Client: A glutamate on one helix of my target, a bacterial ABM domain-containing protein, meets several side chains of my starting nanobody at once.

The target sequence is: MEHKVFVYVWEFIVKRAKQKDFEKAYGPQGEWVKLFSQGKGYLGTELHQDQVNPRRYITIDYWRSRQDRDTFRSTFAHEFQRLDALCESFTVQEKFLGDFDCFTNRLPSCQ

The starting nanobody is: DVQLQASGGGSVQAGGSLRLSCVASQNVFSNNPAGWYRQVPGSQRERVALIDGDEAYYAGSVEGRFTISRDNAKNSIYLQMNNLKPEDSAVYYCRAAAEEIYWGQGTQVTVSS

This is the structural model for those sequences.
Amino acid sequence: MEHKVFVYVWEFIVKRAKQKDFEKAYGPQGEWVKLFSQGKGYLGTELHQDQVNPRRYITIDYWRSRQDRDTFRSTFAHEFQRLDALCESFTVQEKFLGDFDCFTNRLPSCQ
Amino acid sequence: DVQLQASGGGSVQAGGSLRLSCVASQNVFSNNPAGWYRQVPGSQRERVALIDGDEAYYAGSVEGRFTISRDNAKNSIYLQMNNLKPEDSAVYYCRAAAEEIYWGQGTQVTVSS
């Protein structure tokens, strides 16, 4: 079975002293996942830590469609911006790497 | 309600400089993280510079060329942009992250080769 889902990819360089806070907030049981889970069409998030630079992380957020993500961003705009502001101090750098169509034979699990 | 007014954008040749200013209607910058973001058409708004306490942080693509500063007496932050490149062309927005999130209206920077 083939599924087409939409993904958004961010790169972060995390402050040395804030790695635990970052992993807690951005991890699979963190505040971002709790917020996204309120959005219709949210499928899941992966947090990846770079094997060479352990302060470098990639997040991949999975959505059923771009429209569902756009609707989530509109509906929960205030909550999103509030959490983003609280997390802003964790990172040295933040970079949007892109959005993608993800063609897959599996769906990410949701929690 | 707090309003942020961004200014200082314009057109320059590659290698040139611009200084962006952002004035807040209330004292919002002195005790809160504040920064500059930019948006290129077709992409997400991304952080270019952040001032948080006494420390400044920069996107890798602008480090060494851009400097953020704050003047609490004038309720202002600034972005000095040197050695500008065509890829720096974007709408630049200032932001303050207090109890609420405040954005400036944006100022266009256009760098021609």

Consultant: That is Glu88, numbering each chain sequentially rather than by an antibody scheme. The binder's Tyr37, Leu50 and Arg95 meet it, while binder Arg47 hydrogen-bonds to the backbone of target Glu88, Thr91 and Val92. CDR3 lies against the helix, and CDR2 reaches a neighbouring strand and the target's Lys15. Every structure here, and every gain, loss or tie, is a computed estimate rather than a measurement.

Client: Each trial mutates the binder's best version so far, the working design. What about Arg95 to His? This CDR3 arginine forms salt bridges with target Asp84 and Glu88.

Consultant: It underperforms badly in silico, and no reliable binding arrangement emerges. Histidine is shorter and mostly uncharged, so it probably cannot satisfy that acidic pair.

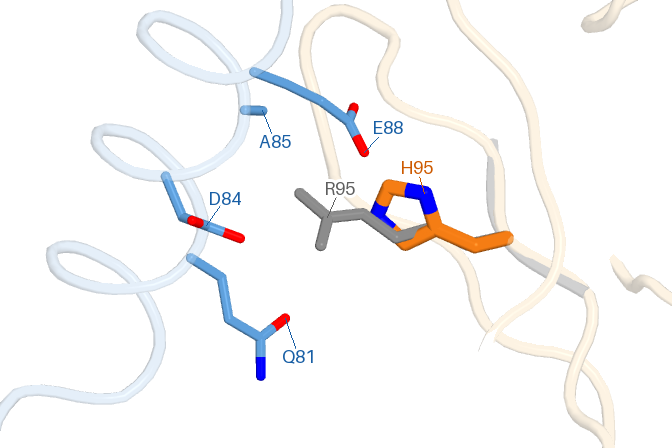
Arg95 to His, overlaid on the earlier pose near target Asp84 and Glu88, with the old side chain gray, the new one orange and target residues blue. Each close-up shows one of several predicted models, with close polar atoms joined by dashes; the discussion ignores those that don't recur across predictions.

Client: And Gly53 to Pro, in CDR2? The glycine has no lasting contact with the target.

Consultant: Predicted binding is essentially unchanged, so glycine stays. Proline makes no steady contact either. Binder Asp52 gains a hydrogen bond to target Ser89 while binder Ala97 loses touch with target Ala85, and these may cancel.

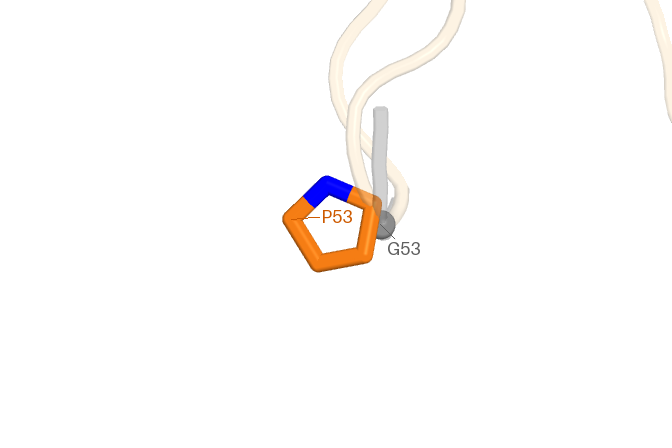
Gly53 to Pro, with no target residue near enough to draw.

Client: Suppose Gly53 to Pro comes with Arg95 to Lys, at the position bridging target Asp84 and Glu88.

Consultant: The pair outperforms in silico, and both enter the working design. Lysine keeps the salt bridges, and target Glu88 gains contacts with binder Pro33 and Ala97 and a salt bridge with binder Arg47. Perhaps the slimmer cation lets its neighbours close in. Proline alone is neutral, which points to lysine, though the two may cooperate.

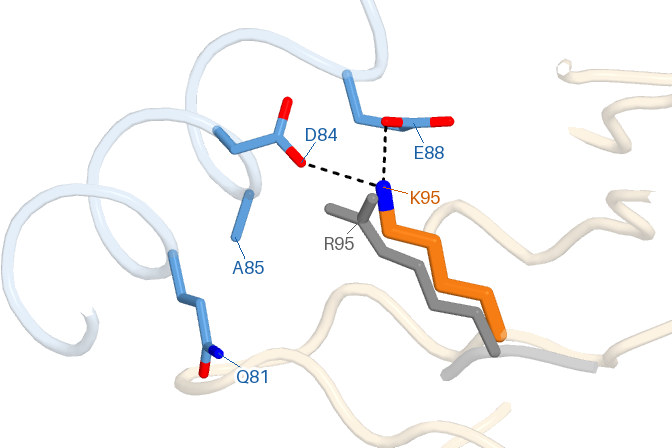
Arg95 to Lys, beside target Gln81, Asp84, Ala85 and Glu88.

Client: What does Glu100 to Thr do? That CDR3 glutamate holds no steady target contact.

Consultant: This variant is predicted to bind more tightly, and Thr100 is carried forward. It only grazes target Gln81, Arg82 and Ala85, while binder Pro33 now meets target Ser89. Shedding a negative charge near a helix bearing Asp84 and Glu88 may help more than those light contacts do.

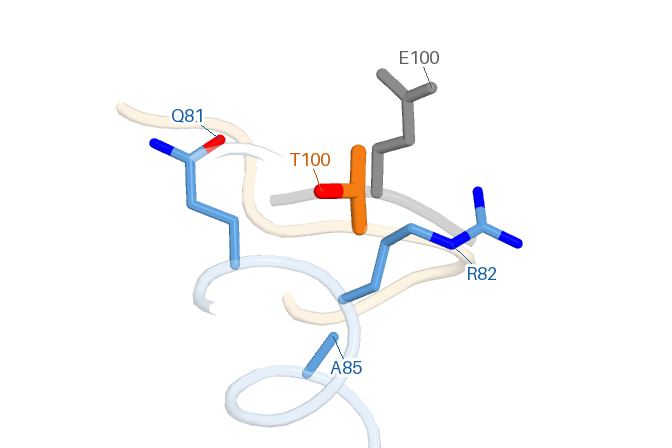
Glu100 to Thr, near target Gln81, Arg82 and Ala85.

Client: Next is Tyr58 to Phe in CDR2, where the backbone hydrogen-bonds to target Gln93.

Consultant: Phenylalanine outperforms tyrosine in silico and joins the working design. The backbone bond persists and nothing new appears, so the contacts leave the gain unexplained. The hydroxyl seems dispensable.

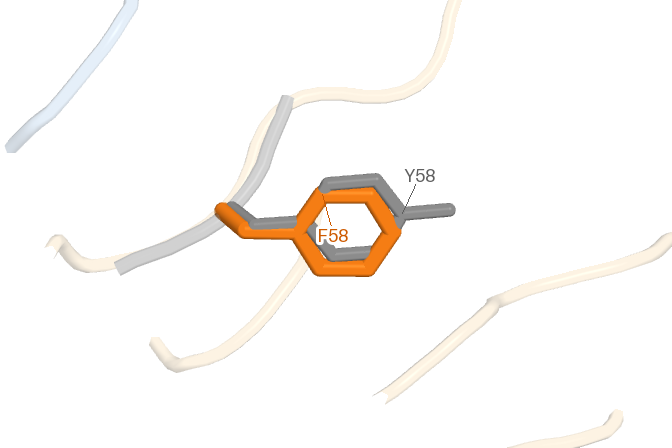
Tyr58 to Phe, with no target residue close enough to show.

Client: Then Phe58 to Val, at that same backbone link to target Gln93?

Consultant: Valine is predicted to bind much more weakly, so Phe58 remains. The hydrogen bond gives way to a faint contact with Gln93. Although the bond comes from the backbone, an aromatic side chain may be what holds that backbone in place.

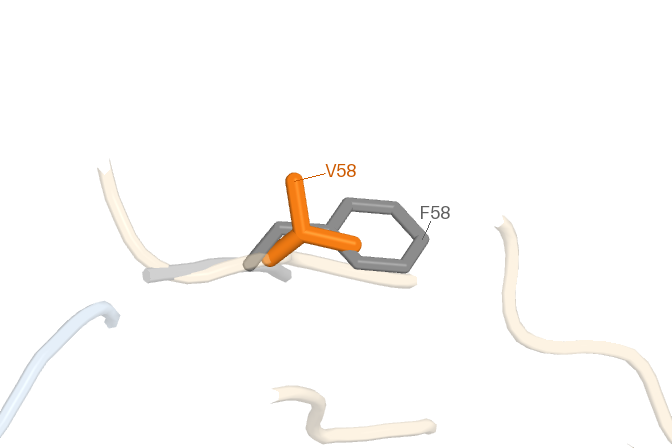
Phe58 to Val, without any target residue in drawing range.

Client: How about Pro33 to Lys together with Tyr57 to Val? The CDR1 proline rests against target Glu88, and the CDR2 tyrosine against target Lys15 and Val92.

Consultant: Together they underperform heavily in silico, with no dependable placement on the target. Lysine could crowd the site, and valine offers less surface than the ring, but the blame cannot be divided.

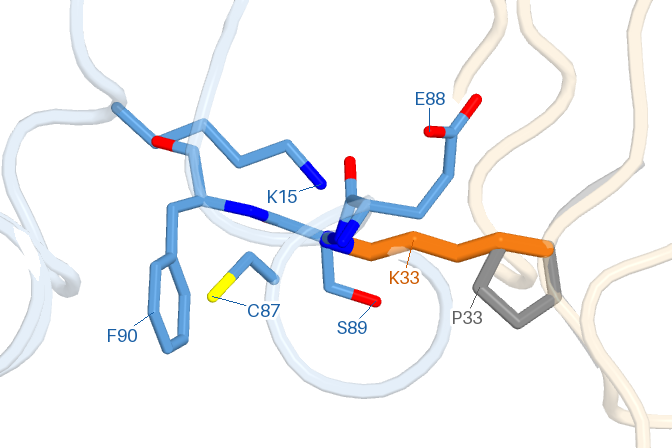
Pro33 to Lys, overlaid on the earlier pose near target Lys15, Glu88 and Ser89.

Client: What of Glu99 to Ser? This CDR3 residue just brushes target Arg82 and Ala85.

Consultant: In silico it is a tie, and Glu99 is retained. Serine brushes the same residues, suggesting that this position is too peripheral for its charge to matter much.

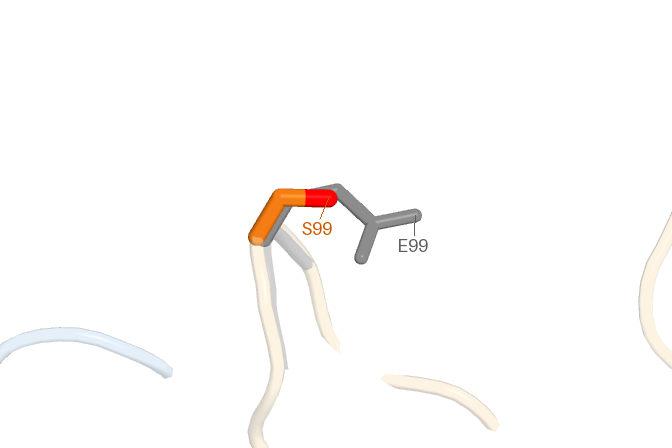
Glu99 to Ser, with no target residue near enough to appear.

Client: Now Phe58 to Ser with Ile101 to Tyr. The first bonds through its backbone to target Gln93, and the second, in CDR3, lies against target Gln81, Asp84 and Ala85.

Consultant: Much weaker binding is predicted, and the complex has no trustworthy arrangement. Serine removes the ring, as valine does, while tyrosine may be too bulky against the helix. Either or both could be responsible.

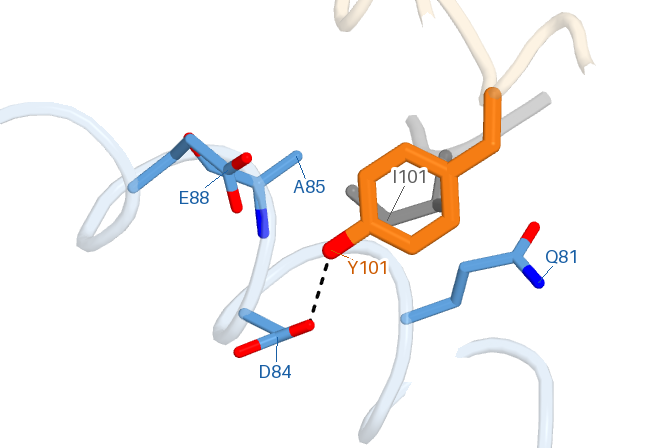
Ile101 to Tyr, beside target Gln81, Asp84, Ala85 and Glu88.

Client: And Asp52 to Ser? In the working design, this CDR2 aspartate has a salt bridge to target Lys15 and a hydrogen bond to target Ser89.

Consultant: The mutation underperforms by a wide margin in silico, leaving the binder's position uncertain. Serine can hydrogen-bond but carries no charge, so the pairing with Lys15 is probably an anchor.

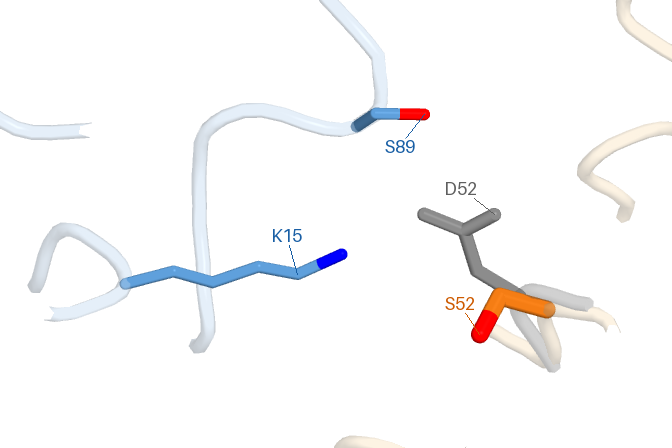
Asp52 to Ser, overlaid on the earlier pose beside target Lys15 and Ser89.

Client: Take Asp52 to Trp plus Tyr57 to Phe. Both original residues touch target Lys15, with the aspartate also reaching Ser89 and the tyrosine Val92.

Consultant: This combination is predicted to bind far more weakly, and no convincing complex forms. Losing the aspartate's charge could be enough, given the serine result, so we learn little about Phe57 itself.

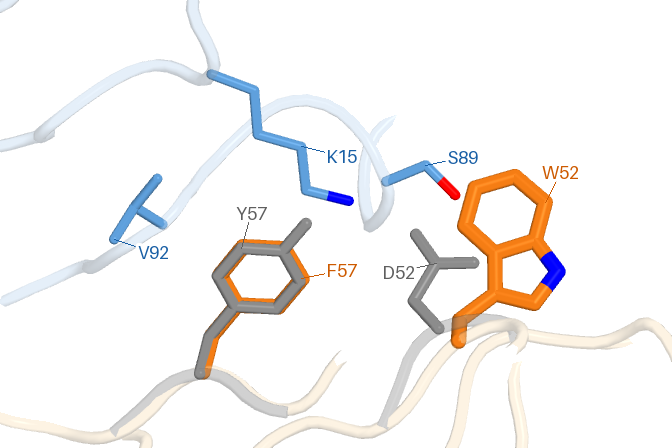
Asp52 to Trp and Tyr57 to Phe, overlaid on the earlier pose near target Lys15, Ser89 and Val92.

Client: What happens with Tyr57 to Met alone, where the ring lies against target Lys15 and Val92?

Consultant: It underperforms severely in silico, again without a credible docking position. Methionine is hydrophobic but flexible, and presumably cannot replace a broad, flat ring against valine and the lysine's carbon chain. The lost hydroxyl may matter too.

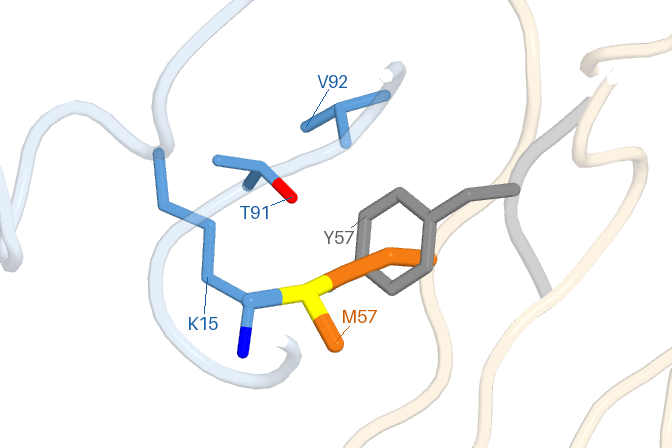
Tyr57 to Met, near target Lys15, Thr91 and Val92.

Client: How does Ile101 to Ala fare? The isoleucine contacts target Gln81, Asp84 and Ala85.

Consultant: Alanine is predicted to bind more tightly and becomes part of the working design. It still touches target Gln81 and now forms a backbone-to-backbone hydrogen bond with it. Binder Trp103 also hydrogen-bonds to Gln81, and binder Thr100 settles against target Arg82. The smaller side chain seems to let CDR3 approach the helix more closely.

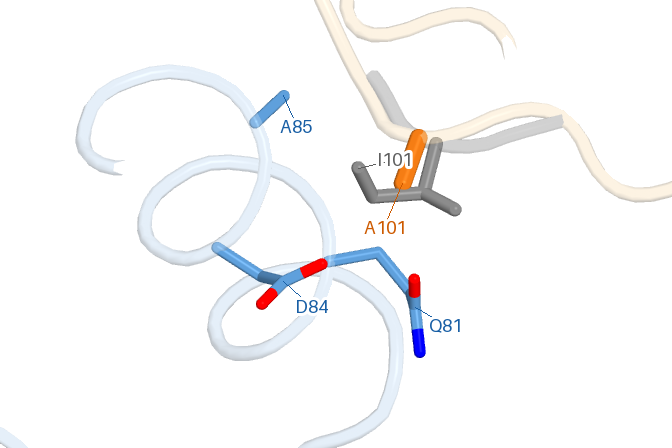
Ile101 to Ala, beside target Gln81, Asp84 and Ala85.

Client: And Glu99 to Trp? The glutamate now only skims target Arg82.

Consultant: Predicted binding stays about level, so Glu99 stays too. Tryptophan merely skims Arg82 as well. With acidic, small and bulky residues performing alike, this side chain probably points mostly into solvent.

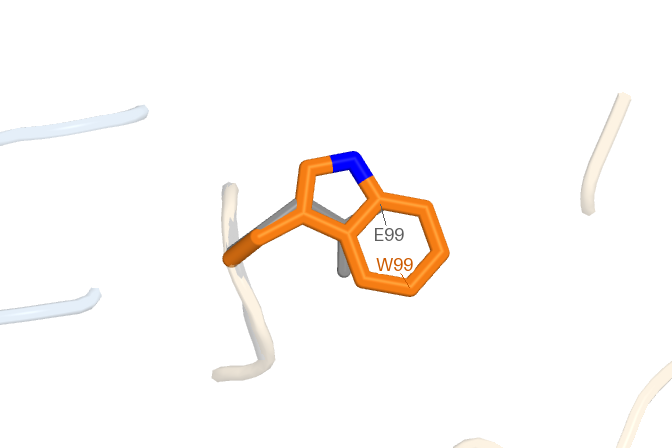
Glu99 to Trp, with no target residue close enough to draw.

Client: What about Pro33 to Tyr, where the proline sits against target Glu88?

Consultant: Tyrosine underperforms sharply in silico, and the binder finds no well-defined position. The space may be too tight for a large side chain, or CDR1 may rely on proline's rigidity. Either reading also fits the earlier variant containing Lys33.

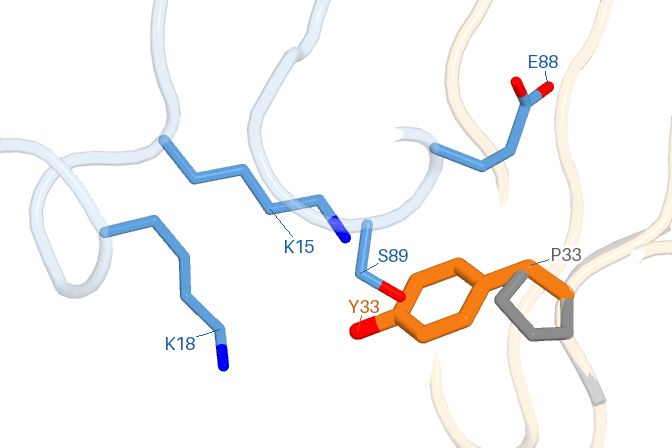
Pro33 to Tyr, overlaid on the earlier pose near target Lys15, Lys18, Glu88 and Ser89.

Client: Leu50 in CDR2 also leans on target Glu88. What does Leu50 to Trp give?

Consultant: It gives much weaker predicted binding. Tryptophan still touches Glu88, and binder Asp52 gains close contact with target Ser89, but binder Pro33 and Lys95 no longer nestle against Glu88. The large ring probably pushes apart the cluster around that glutamate.

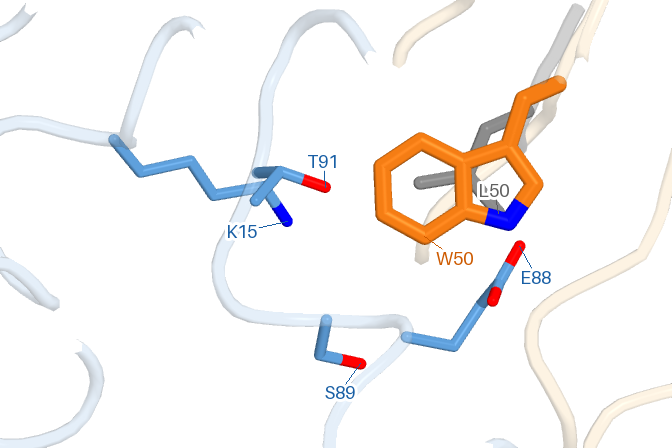
Leu50 to Trp, among target Lys15, Glu88, Ser89 and Thr91.

Client: Consider Tyr57 to His with Ala101 to Val. The tyrosine covers target Lys15 and Val92, and the alanine touches and hydrogen-bonds to target Gln81.

Consultant: In silico, the pair greatly underperforms. The binder shifts, and neither new residue keeps a steady contact. Binder Glu46 leaves target Phe96, and the hydrogen bonds from binder Asp52 to Ser89 and binder Trp103 to Gln81 vanish. Histidine may cover too little, or valine may hold CDR3 off the helix, but neither is tested alone.

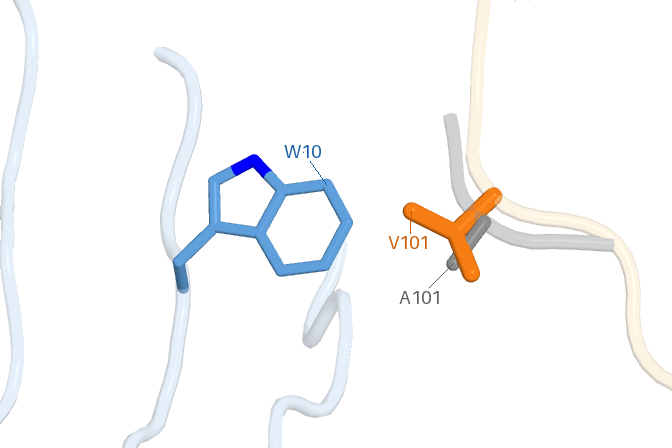
Ala101 to Val, with the old binder overlaid on the new pose, near target Trp10.

Client: And Ala98 to Gly in CDR3? The alanine has only a glancing contact with target Ala85.

Consultant: The prediction shows no real difference, and alanine is kept. Glycine makes the same glancing contact, so the methyl group appears to contribute little.

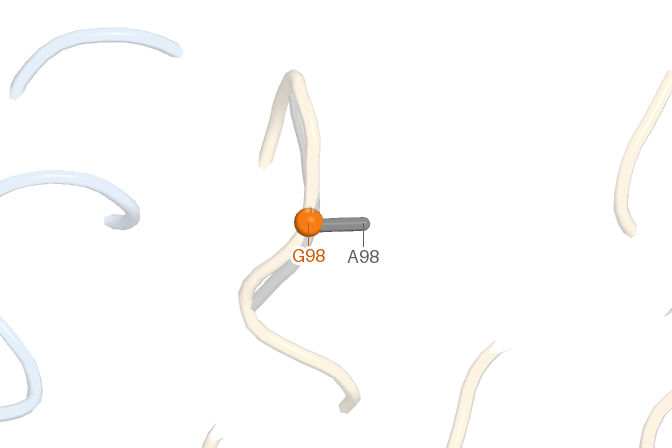
Ala98 to Gly, with no target residue within drawing range.

Client: Which design is best overall?

Consultant: It is the one combining Gly53 to Pro, Tyr58 to Phe, Arg95 to Lys, Glu100 to Thr and Ile101 to Ala. It is predicted to bind far more tightly than the starting nanobody, with a confidently modelled interface.

Its sequence is: DVQLQASGGGSVQAGGSLRLSCVASQNVFSNNPAGWYRQVPGSQRERVALIDPDEAYFAGSVEGRFTISRDNAKNSIYLQMNNLKPEDSAVYYCKAAAETAYWGQGTQVTVSS

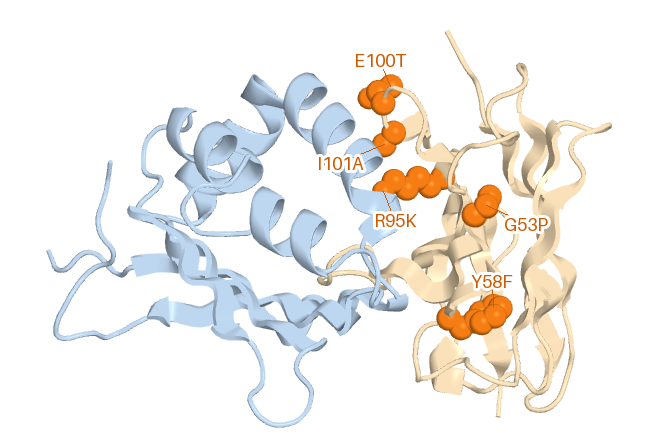
The final complex, with the target pale blue, the binder pale orange and side chains that differ from the start as orange spheres.

Client: So what does this target want from a binder?

Consultant: The predictions favor a snug, charge-matched cluster around target Glu88. That means a positive residue at binder position 95, apparently best as lysine, bridging Asp84 and Glu88, with compact Pro33, Leu50 and Ala97 alongside. The framework's Tyr37 and Arg47 bond to the same glutamate, Arg47 also pairs with target Glu94, and binder Gln44 and Glu46 rest on target Phe96, although none of these is varied.

In CDR2, the predictions favor Asp52 opposite target Lys15, Tyr57 across Lys15 and Val92, and an aromatic residue at 58, preferably phenylalanine, with its backbone bonded to target Gln93. In CDR3, they favor threonine over glutamate at 100 and a small alanine at 101, close to target Gln81. Binder positions 53, 98 and 99 tolerate the changes tried. What they argue against is bulk at 33 or 50, losing the charge at 52 or 95, and giving up the ring at 57 or 58.